User: The target is a cation efflux protein cytoplasmic domain-containing protein from the TACK group.

Target sequence: MIKVLESTLASVDGVKGIHNLRIRQAGKKIFADVHLEVDRKLTVKEAHSICDEAERRLKQKLSNVDIVIHIEPEGEEQSQYV

Starting antibody Fv, numbered sequentially along the heavy (H:) and light (L:) chains: VH: QVQLQESGPGLVKPSETLSLTCTVSGGSDSSSYYQAGWIRQPPGKGLEWIGSIDSSGSTLYNPSLKSRVTISVDTSKNQFSLKMNSMTAADTAVYYCARDRGFRYDSGSGWALLWFQYWGQGTLVTVSS VL: QSALTQPPSVSGAPGQRVAISCTGSSANIGDGNAVHWYQQLPRTAPKLLIYGDDNRASGVPDRFSGSQSGTSASLVITGLQPEDEADYFCQSWDDSLRGIVFGTGTKVTVL

Computed backbone of the complex, before any changes:
Amino acid sequence: MIKVLESTLASVDGVKGIHNLRIRQAGKKIFADVHLEVDRKLTVKEAHSICDEAERRLKQKLSNVDIVIHIEPEGEEQSQYV
Amino acid sequence: QVQLQESGPGLVKPSETLSLTCTVSGGSDSSSYYQAGWIRQPPGKGLEWIGSIDSSGSTLYNPSLKSRVTISVDTSKNQFSLKMNSMTAADTAVYYCARDRGFRYDSGSGWALLWFQYWGQGTLVTVSS
Amino acid sequence: QSALTQPPSVSGAPGQRVAISCTGSSANIGDGNAVHWYQQLPRTAPKLLIYGDDNRASGVPDRFSGSQSGTSASLVITGLQPEDEADYFCQSWDDSLRGIVFGTGTKVTVL
């Protein structure tokens, strides 16, 4: 399931990376929480559009998923944790 | 639009070292994370993965070639390189550099998800005896 | 070493459907690793066609589709066109080798 989520998010134009992907399942319901990394120079409108597309594609791949997406600029912090 | 270009000698003598460089241009000038690789194709044959490197310098090599392959990256020049020691006639092939779209995965799972979005045009390397 | 197995060739008339199999093992496709597909036109570099089993790369017509089941994957071309005549390669990750493996390649011929 994690591979499916990561592969799907990697398909979304404008997404530069992800971190803190968390998944839990309660019965048939899937709950996911993820941080999407985007270009630091995007407007709020552009970032929101990317987030909407990411959510749309995830819901197409995974029936019955609730997802929370946190938009963040790509930056130096990612290099410290892996 | 991202473009890749291989450069290096087209002819290598047996037992010598191949040295190729791939230069990345045409995209946004970004310090974003990416993964890149070297793939070869003997004339009339299929594709063989040589190894990969990410923009942080971490490497992974085809186990059958690992003992004689070194891949390195210079992000300040938007370049990554291949060195392959002890070349033989069996190493005659078109050598491609390739990279992903530029995507950082959550922790070390990225190698298993790697696909090559952008390819160089390839360079023929002949090992003549 | 372990390559993903593809038929050497398939053929079809214009407008027909062709399917290209990519047969792996439990160490690669069967371990849940995604399959990617590349088109290689004569004398050119490979070009990404399908990634993550079933996602079309930008500019790829919707007559190309991918799927995966068990230890195998399939690329389907419907409405076959003369420009689809090319070599096609699948790719996956092999957990036993800890490396990328390509398929043996399939030549598609348009009759």
């Amino acid at each position: 399931m994690i591979k499916v989520l990561e592969s799907t998010l990697a398909s979304v134009d404008g997404v530069k990376g992800i971190h803190n992907l968390r998944i839990r399942q309660a019965g048939k319901k899937i709950f996911a929480d993820v941080h999407l990394e985007v270009d630091r120079k995007l407007t709020v409108k552009e970032a929101h559009s990317i987030c909407d597309e990411a959510e749309r594609r995830l819901k197409q791949k995974l029936s019955n998923v609730d997802i929370v997406i946190h938009i963040e600029p790509e930056g130096e912090e990612q290099s410290q944790y892996v | 639009q991202v473009q890749l270009q291989e450069s290096g000698p087209g002819l290598v003598k047996p037992s010598e070292t191949l040295s190729l460089t791939c230069t990345v241009s045409g995209g946004s000038d970004s310090s974003s994370y990416y993964q890149a690789g070297w793939i070869r194709q003997p004339p009339g044959k299929g594709l063989e993965w040589i190894g990969s490197i990410d923009s942080s310098g971490s490497t992974l090599y085809n186990p059958s070639l690992k003992s004689r392959v070194t891949i390195s990256v210079d992000t300040s020049k938007n370049q990554f390189s291949l060195k392959m020691n002890s070349m033989t006639a069996a190493d005659t092939a078109v050598y491609y550099c390739a990279r992903d779209r530029g995507f950082r995965y959550d922790s070390g799972s990225g190698w298993a998800l790697l696909w090559f979005q952008y390819w160089g045009q390839g360079t023929l390397v002949t090992v003549s005896s | 070493q372990s390559a993903l197995t593809q038929p050497p060739s398939v053929s079809g008339a214009p407008g027909q459907r062709v399917a290209i199999s990519c047969t792996g093992s439990s160490a690669n496709i069967g371990d849940g690793n995604a399959v990617h597909w590349y088109q290689q036109l004569p004398r050119t570099a490979p070009k990404l066609l399908i990634y993550g089993d079933d996602n079309r790369a930008s500019g790829v017509p919707d007559r190309f589709s991918g799927s995966q089941s068990g230890t195998s994957a399939s690329l389907v071309i419907t409405g076959l066109q003369p420009e689809d005549e090319a070599d096609y390669f699948c790719q996956s990750w092999d957990d036993s080798l800890r490396g990328i493996v390509f398929g043996t390649g399939t030549k598609v011929t348009v009759l």

Expert: Every structure here, and every gain, loss or lack of change in binding, is computed rather than measured.

User: Do L:N33T, L:N55F and L:G99A together favour or disfavour binding?

Expert: They are predicted to favour it greatly, and this variant becomes the incumbent. L:Asn55 has no stable contact, whereas phenylalanine packs against the target's Ser11, Val12 and Arg57. L:Thr33 gives up a hydrogen bond to Lys3, and position 99 makes no lasting contact either way. The new aromatic packing is the likeliest benefit, though it is not isolated.

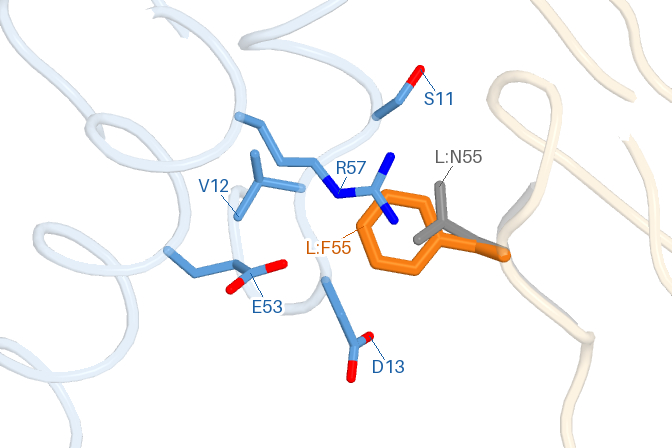
L:N55F near target Ser11, Val12 and Arg57, with the old side chain gray, the new one orange and target residues blue. In every panel, a dashed line is a polar contact in that particular model; the description keeps to bonds found in a majority of the models.

User: Rate L:D31G with L:G52L and L:D54L as positive, negative or null for affinity.

Expert: Strongly negative, by prediction. Removing the aspartates costs salt bridges to the target's Lys3 and Arg57. The leucines reach Ser7 and Lys61, but the pose shifts. Hydrophobic contact seems a poor trade for charge pairing on these basic helices.

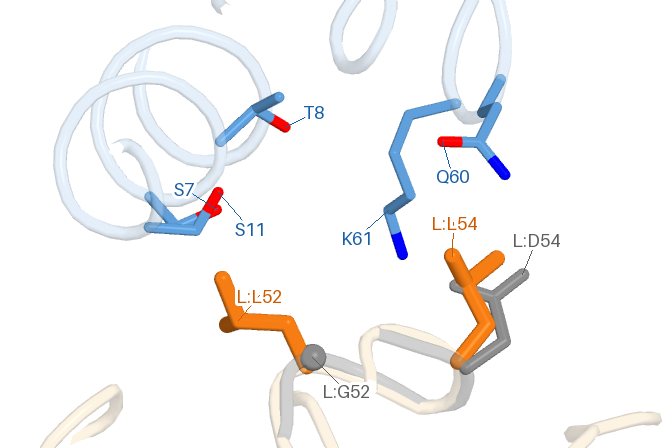
L:G52L and L:D54L near target Ser7, Thr8 and Lys61.

User: Does H:D106E with L:G52Y do anything to binding?

Expert: Yes, it sharply weakens predicted binding. H:Glu106 adds contacts with the target's Leu21 but loses the backbone pairing with Ile18. L:Tyr52 lies against Ser7, Thr8 and Lys61, and the pose shifts again. The larger side chains may gain their contacts by displacing the rest of the interface.

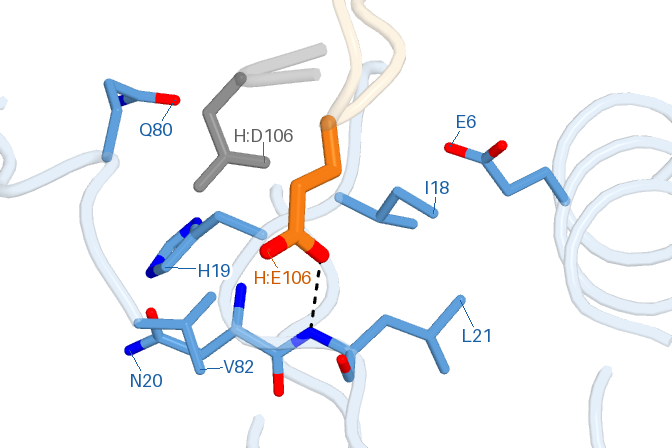
H:D106E near target Ile18, His19, Asn20 and Leu21.

User: Would H:R101I with L:D53E be considered affinity-maturing?

Expert: No, predicted affinity erodes badly. In the incumbent, H:Arg101 in CDR-H3 hydrogen-bonds to the target's backbone at Ala10 and Val15, which an isoleucine side chain cannot do, and L:Asp53 pairs with Lys61. The variant has no reliable pose, so its contacts are unknown.

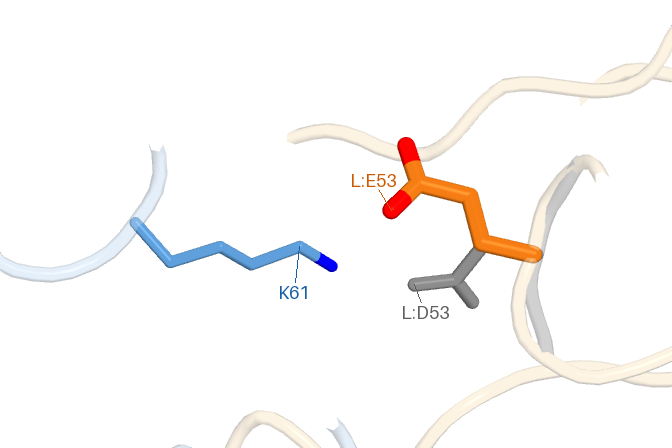
L:D53E near target Lys61, overlaid on the incumbent's pose.

User: Could H:S30G with H:Y105W cost the binder some grip?

Expert: Yes, the modelled grip loosens. Position 30 has no stable contact before or after. H:Trp105 still packs against the target's Glu6 and Ile18 and adds Ala10, but lacks tyrosine's hydrogen bond to Glu6. That bond may be worth more than a larger ring.

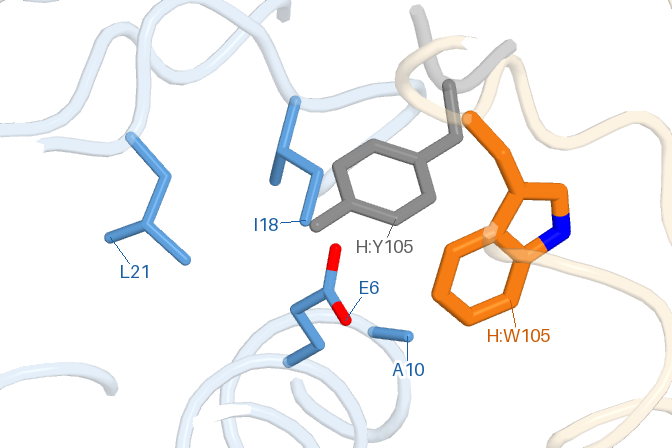
H:Y105W near target Glu6, Ala10 and Ile18.

User: What does H:R104L with L:D53E do to binding?

Expert: It greatly weakens predicted binding. H:Arg104 pairs backbone to backbone with the target's strand at Lys16 and Ile18 and forms a salt bridge with Glu37, while L:Asp53 pairs with Lys61. Leucine removes the arginine's charge, and no trustworthy pose emerges. L:D53E features in both unplaced variants, so neither arginine can take the blame alone.

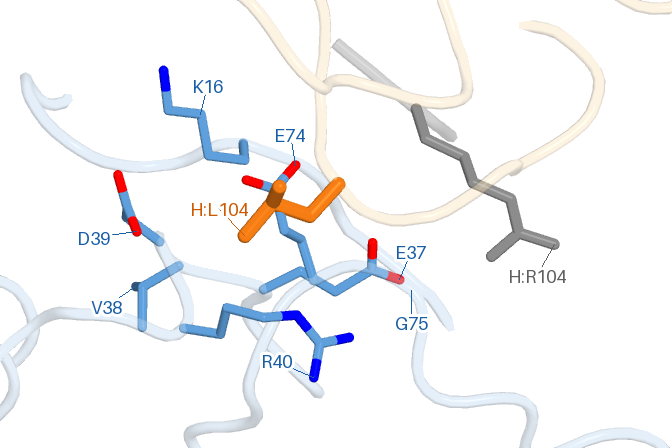
H:R104L near target Lys16 and Glu37, overlaid on the incumbent's pose.

User: Does H:R101Y with L:F55L favour or disfavour binding?

Expert: It is expected to disfavour it heavily. The mutations remove both the arginine that bonds to the target's Ala10 and Val15 and the ring covering Ser11, Val12 and Arg57. The variant cannot be placed with confidence, perhaps because two neighbouring anchors change at once.

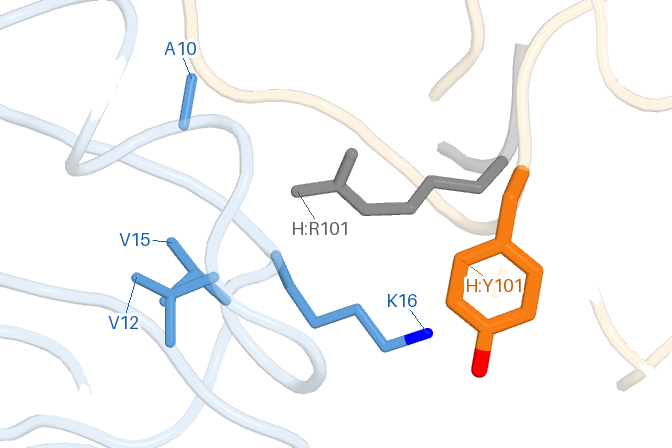
H:R101Y near target Ala10 and Val15, overlaid on the incumbent's pose.

User: How does H:D106N with H:A112Y rate for affinity?

Expert: Positive, the prediction says, and this variant becomes the incumbent. H:Asn106 keeps the contacts with the target's Ile18 and His19 but drops a hydrogen bond to Asn20. H:Tyr112, where alanine made no lasting contact, packs against Lys3 and Glu6 and hydrogen-bonds to Glu6. That added reach plausibly helps, though shedding a negative charge may too.

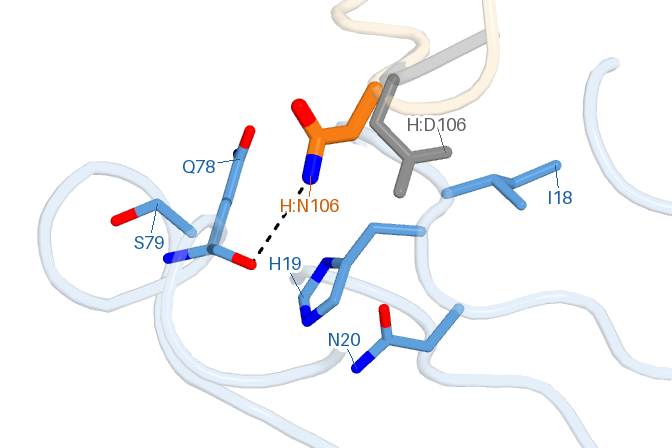
H:D106N near target Ile18, His19 and Asn20.

User: Do H:R104D, L:G32N and L:G52N change binding at all?

Expert: Yes, they weaken it severely in the model. H:Asp104 forms a salt bridge with the target's Lys16, and the asparagines hydrogen-bond to Met1, Ser7 and Thr8. However, the pose moves, and H:104 and H:106 both lose their backbone pairing with the strand. The new polar contacts apparently cannot replace it.

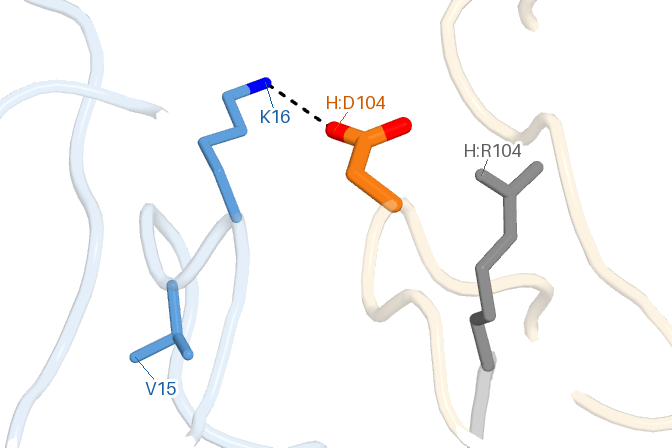
H:R104D near target Val15 and Lys16.

User: Would H:R101K with L:D31E mature affinity?

Expert: No, computed affinity erodes. H:Lys101 loses the hydrogen bond to the target's Ala10 backbone, and L:Glu31 loses the salt bridge to Lys3, only brushing Val4. Both charges are conserved, so side-chain length and geometry seem to matter.

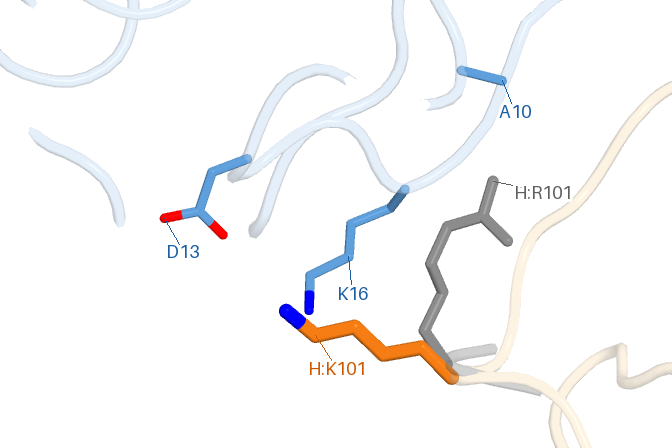
H:R101K near target Ala10, Asp13 and Lys16.

User: Could L:G32Y with L:Y51I cost some grip?

Expert: Yes, the predicted grip loosens a great deal. L:Tyr32 packs against the target's Met1 and Val4, but isoleucine at framework position 51 only grazes Ser11, which tyrosine covered. H:Tyr105 also loses Glu6 and Ile18, suggesting that the disturbance spreads into CDR-H3.

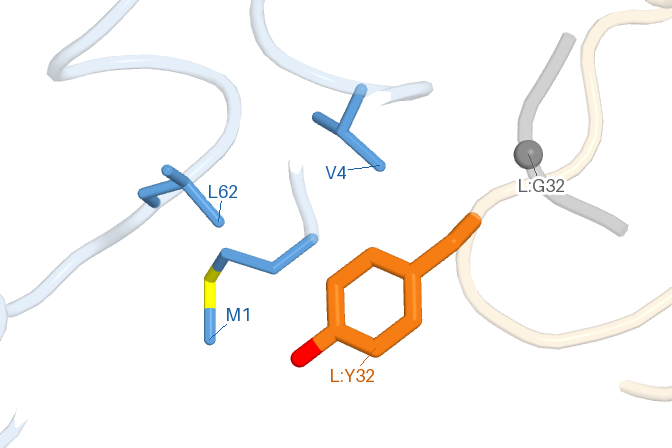
L:G32Y near target Met1, Val4 and Leu62.

User: What does H:N106S with L:D95H do?

Expert: It weakens modelled binding. H:Ser106 keeps the same contacts with the target's Ile18 and His19, but L:His95 in CDR-L3 scarcely reaches Lys3, where aspartate formed a salt bridge. The lost charge pair is the likelier cause.

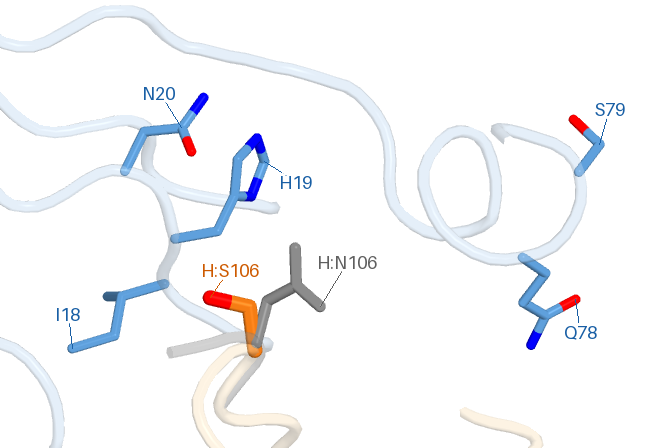
H:N106S near target Ile18, His19 and Asn20.

User: Do H:R104F, H:Y105N and L:F55Y favour or disfavour binding?

Expert: They are predicted to disfavour it strongly. H:Phe104 keeps its backbone bonds to the target's strand. H:Asn105 still hydrogen-bonds to Glu6 but stops packing against it and Ile18, and L:Tyr55 loses Val12. Reduced packing may contribute, but these modest changes do not fully explain so large a drop.

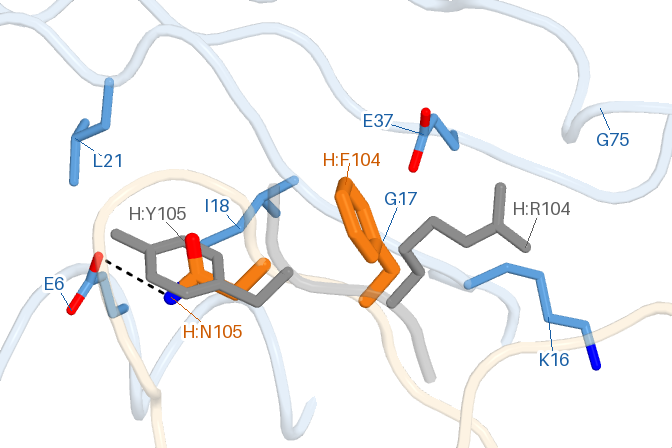
H:R104F and H:Y105N near target Glu6, Lys16, Ile18 and Glu37.

User: Rate L:T33N with L:D53Y for affinity.

Expert: Positive, as computed, making this the incumbent. Restoring L:Asn33 recovers the hydrogen bond to the target's Lys3. L:Tyr53 trades a salt bridge with Lys61 for packing against Val4, Ser7 and Lys61, plus a hydrogen bond to the Lys3 backbone. L:Asp54 now pairs with Lys61, which probably offsets the lost bridge.

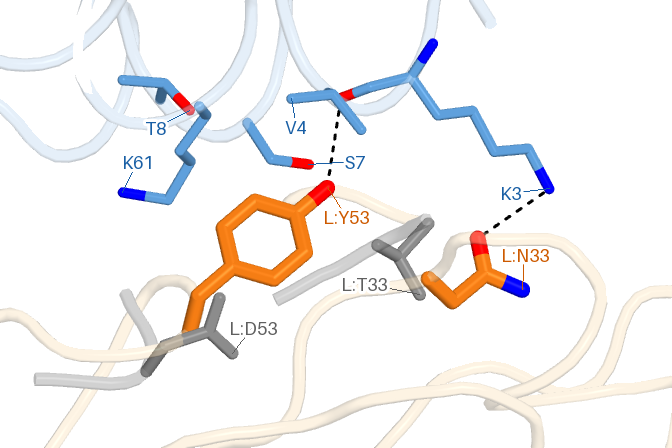
L:D53Y and L:T33N near target Lys3, Val4, Ser7 and Lys61.

User: Does H:S31T with L:D31L do anything to binding?

Expert: Not really; it is predicted to be about neutral, and the incumbent stays. H:Thr31 loses a hydrogen bond to the target's Glu74, and L:Leu31 loses the salt bridge to Lys3. Both contacts seem dispensable here, perhaps in the latter case because L:Asn33 and L:Asp95 also engage Lys3.

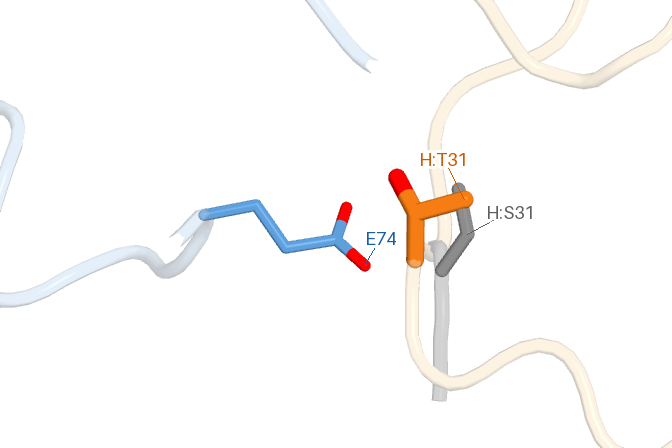
H:S31T near target Glu74.

User: Would H:R101Q with H:L113N count as affinity-maturing?

Expert: No, predicted affinity falls steeply. H:Gln101 bonds to the target's backbone at Ala10 but no longer at Val15. H:Asn113 hydrogen-bonds to Ser7 but gives up leucine's packing against Glu6. H:Tyr105 and H:Asn106 also lose interactions with Ile18, so CDR-H3 appears less well seated.

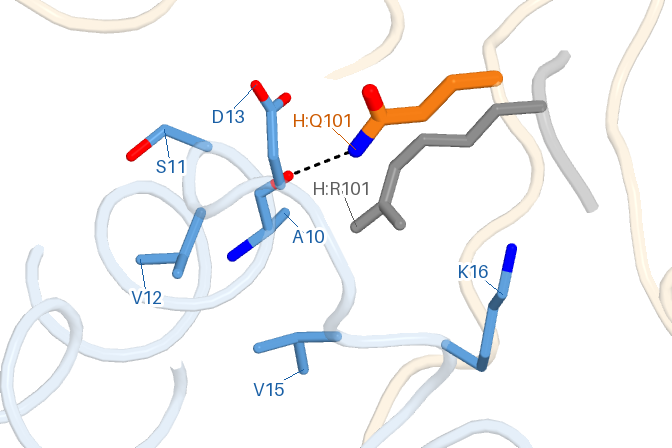
H:R101Q near target Ala10, Val12 and Val15.

User: Which design comes out best overall?

Expert: The incumbent carrying H:D106N, H:A112Y, L:D53Y, L:N55F and L:G99A, with L:Asn33 restored. Its predicted binding is far better than the starting design's, and its interface is modelled with confidence.

Final sequence: VH: QVQLQESGPGLVKPSETLSLTCTVSGGSDSSSYYQAGWIRQPPGKGLEWIGSIDSSGSTLYNPSLKSRVTISVDTSKNQFSLKMNSMTAADTAVYYCARDRGFRYNSGSGWYLLWFQYWGQGTLVTVSS VL: QSALTQPPSVSGAPGQRVAISCTGSSANIGDGNAVHWYQQLPRTAPKLLIYGYDFRASGVPDRFSGSQSGTSASLVITGLQPEDEADYFCQSWDDSLRAIVFGTGTKVTVL

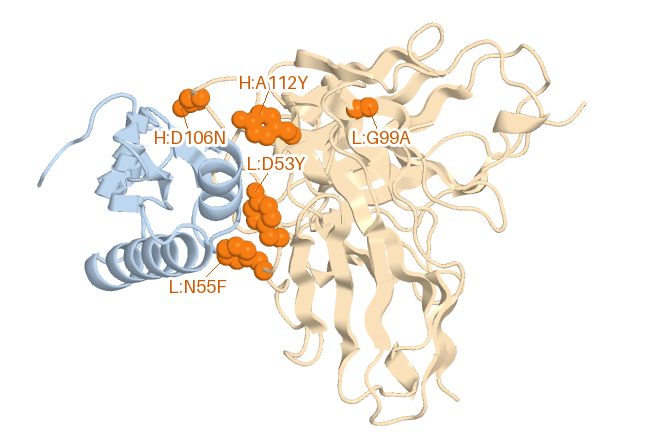
The final complex, with the target pale blue, the binder pale orange and side chains that differ from the start as orange spheres.

User: What does this target want from a binder?

Expert: The predictions favour a CDR-H3 that pairs with the target's strand at Lys16 and Ile18, through the backbones of H:Arg104 and H:Asn106, with H:Phe103 packed alongside. They favour arginine at H:101 for bonding to the backbone of Ala10 and Val15. Around Glu6, they favour tyrosines at H:105 and H:112, which both pack and hydrogen-bond, and leucine at H:113.

On the light chain, they favour aromatic rings against the helices, at L:Tyr51, L:Tyr53 and L:Phe55. The target's basic residues suit short acidic or polar partners: L:Asp54 for Arg57 and Lys61, and L:Asp95 and L:Asn33 for Lys3.

They argue against replacing either CDR-H3 arginine, adding side chains at L:Gly32 or L:Gly52, and lengthening interface aspartates to glutamate. Since every variant combines mutations, these single-position preferences remain inferences.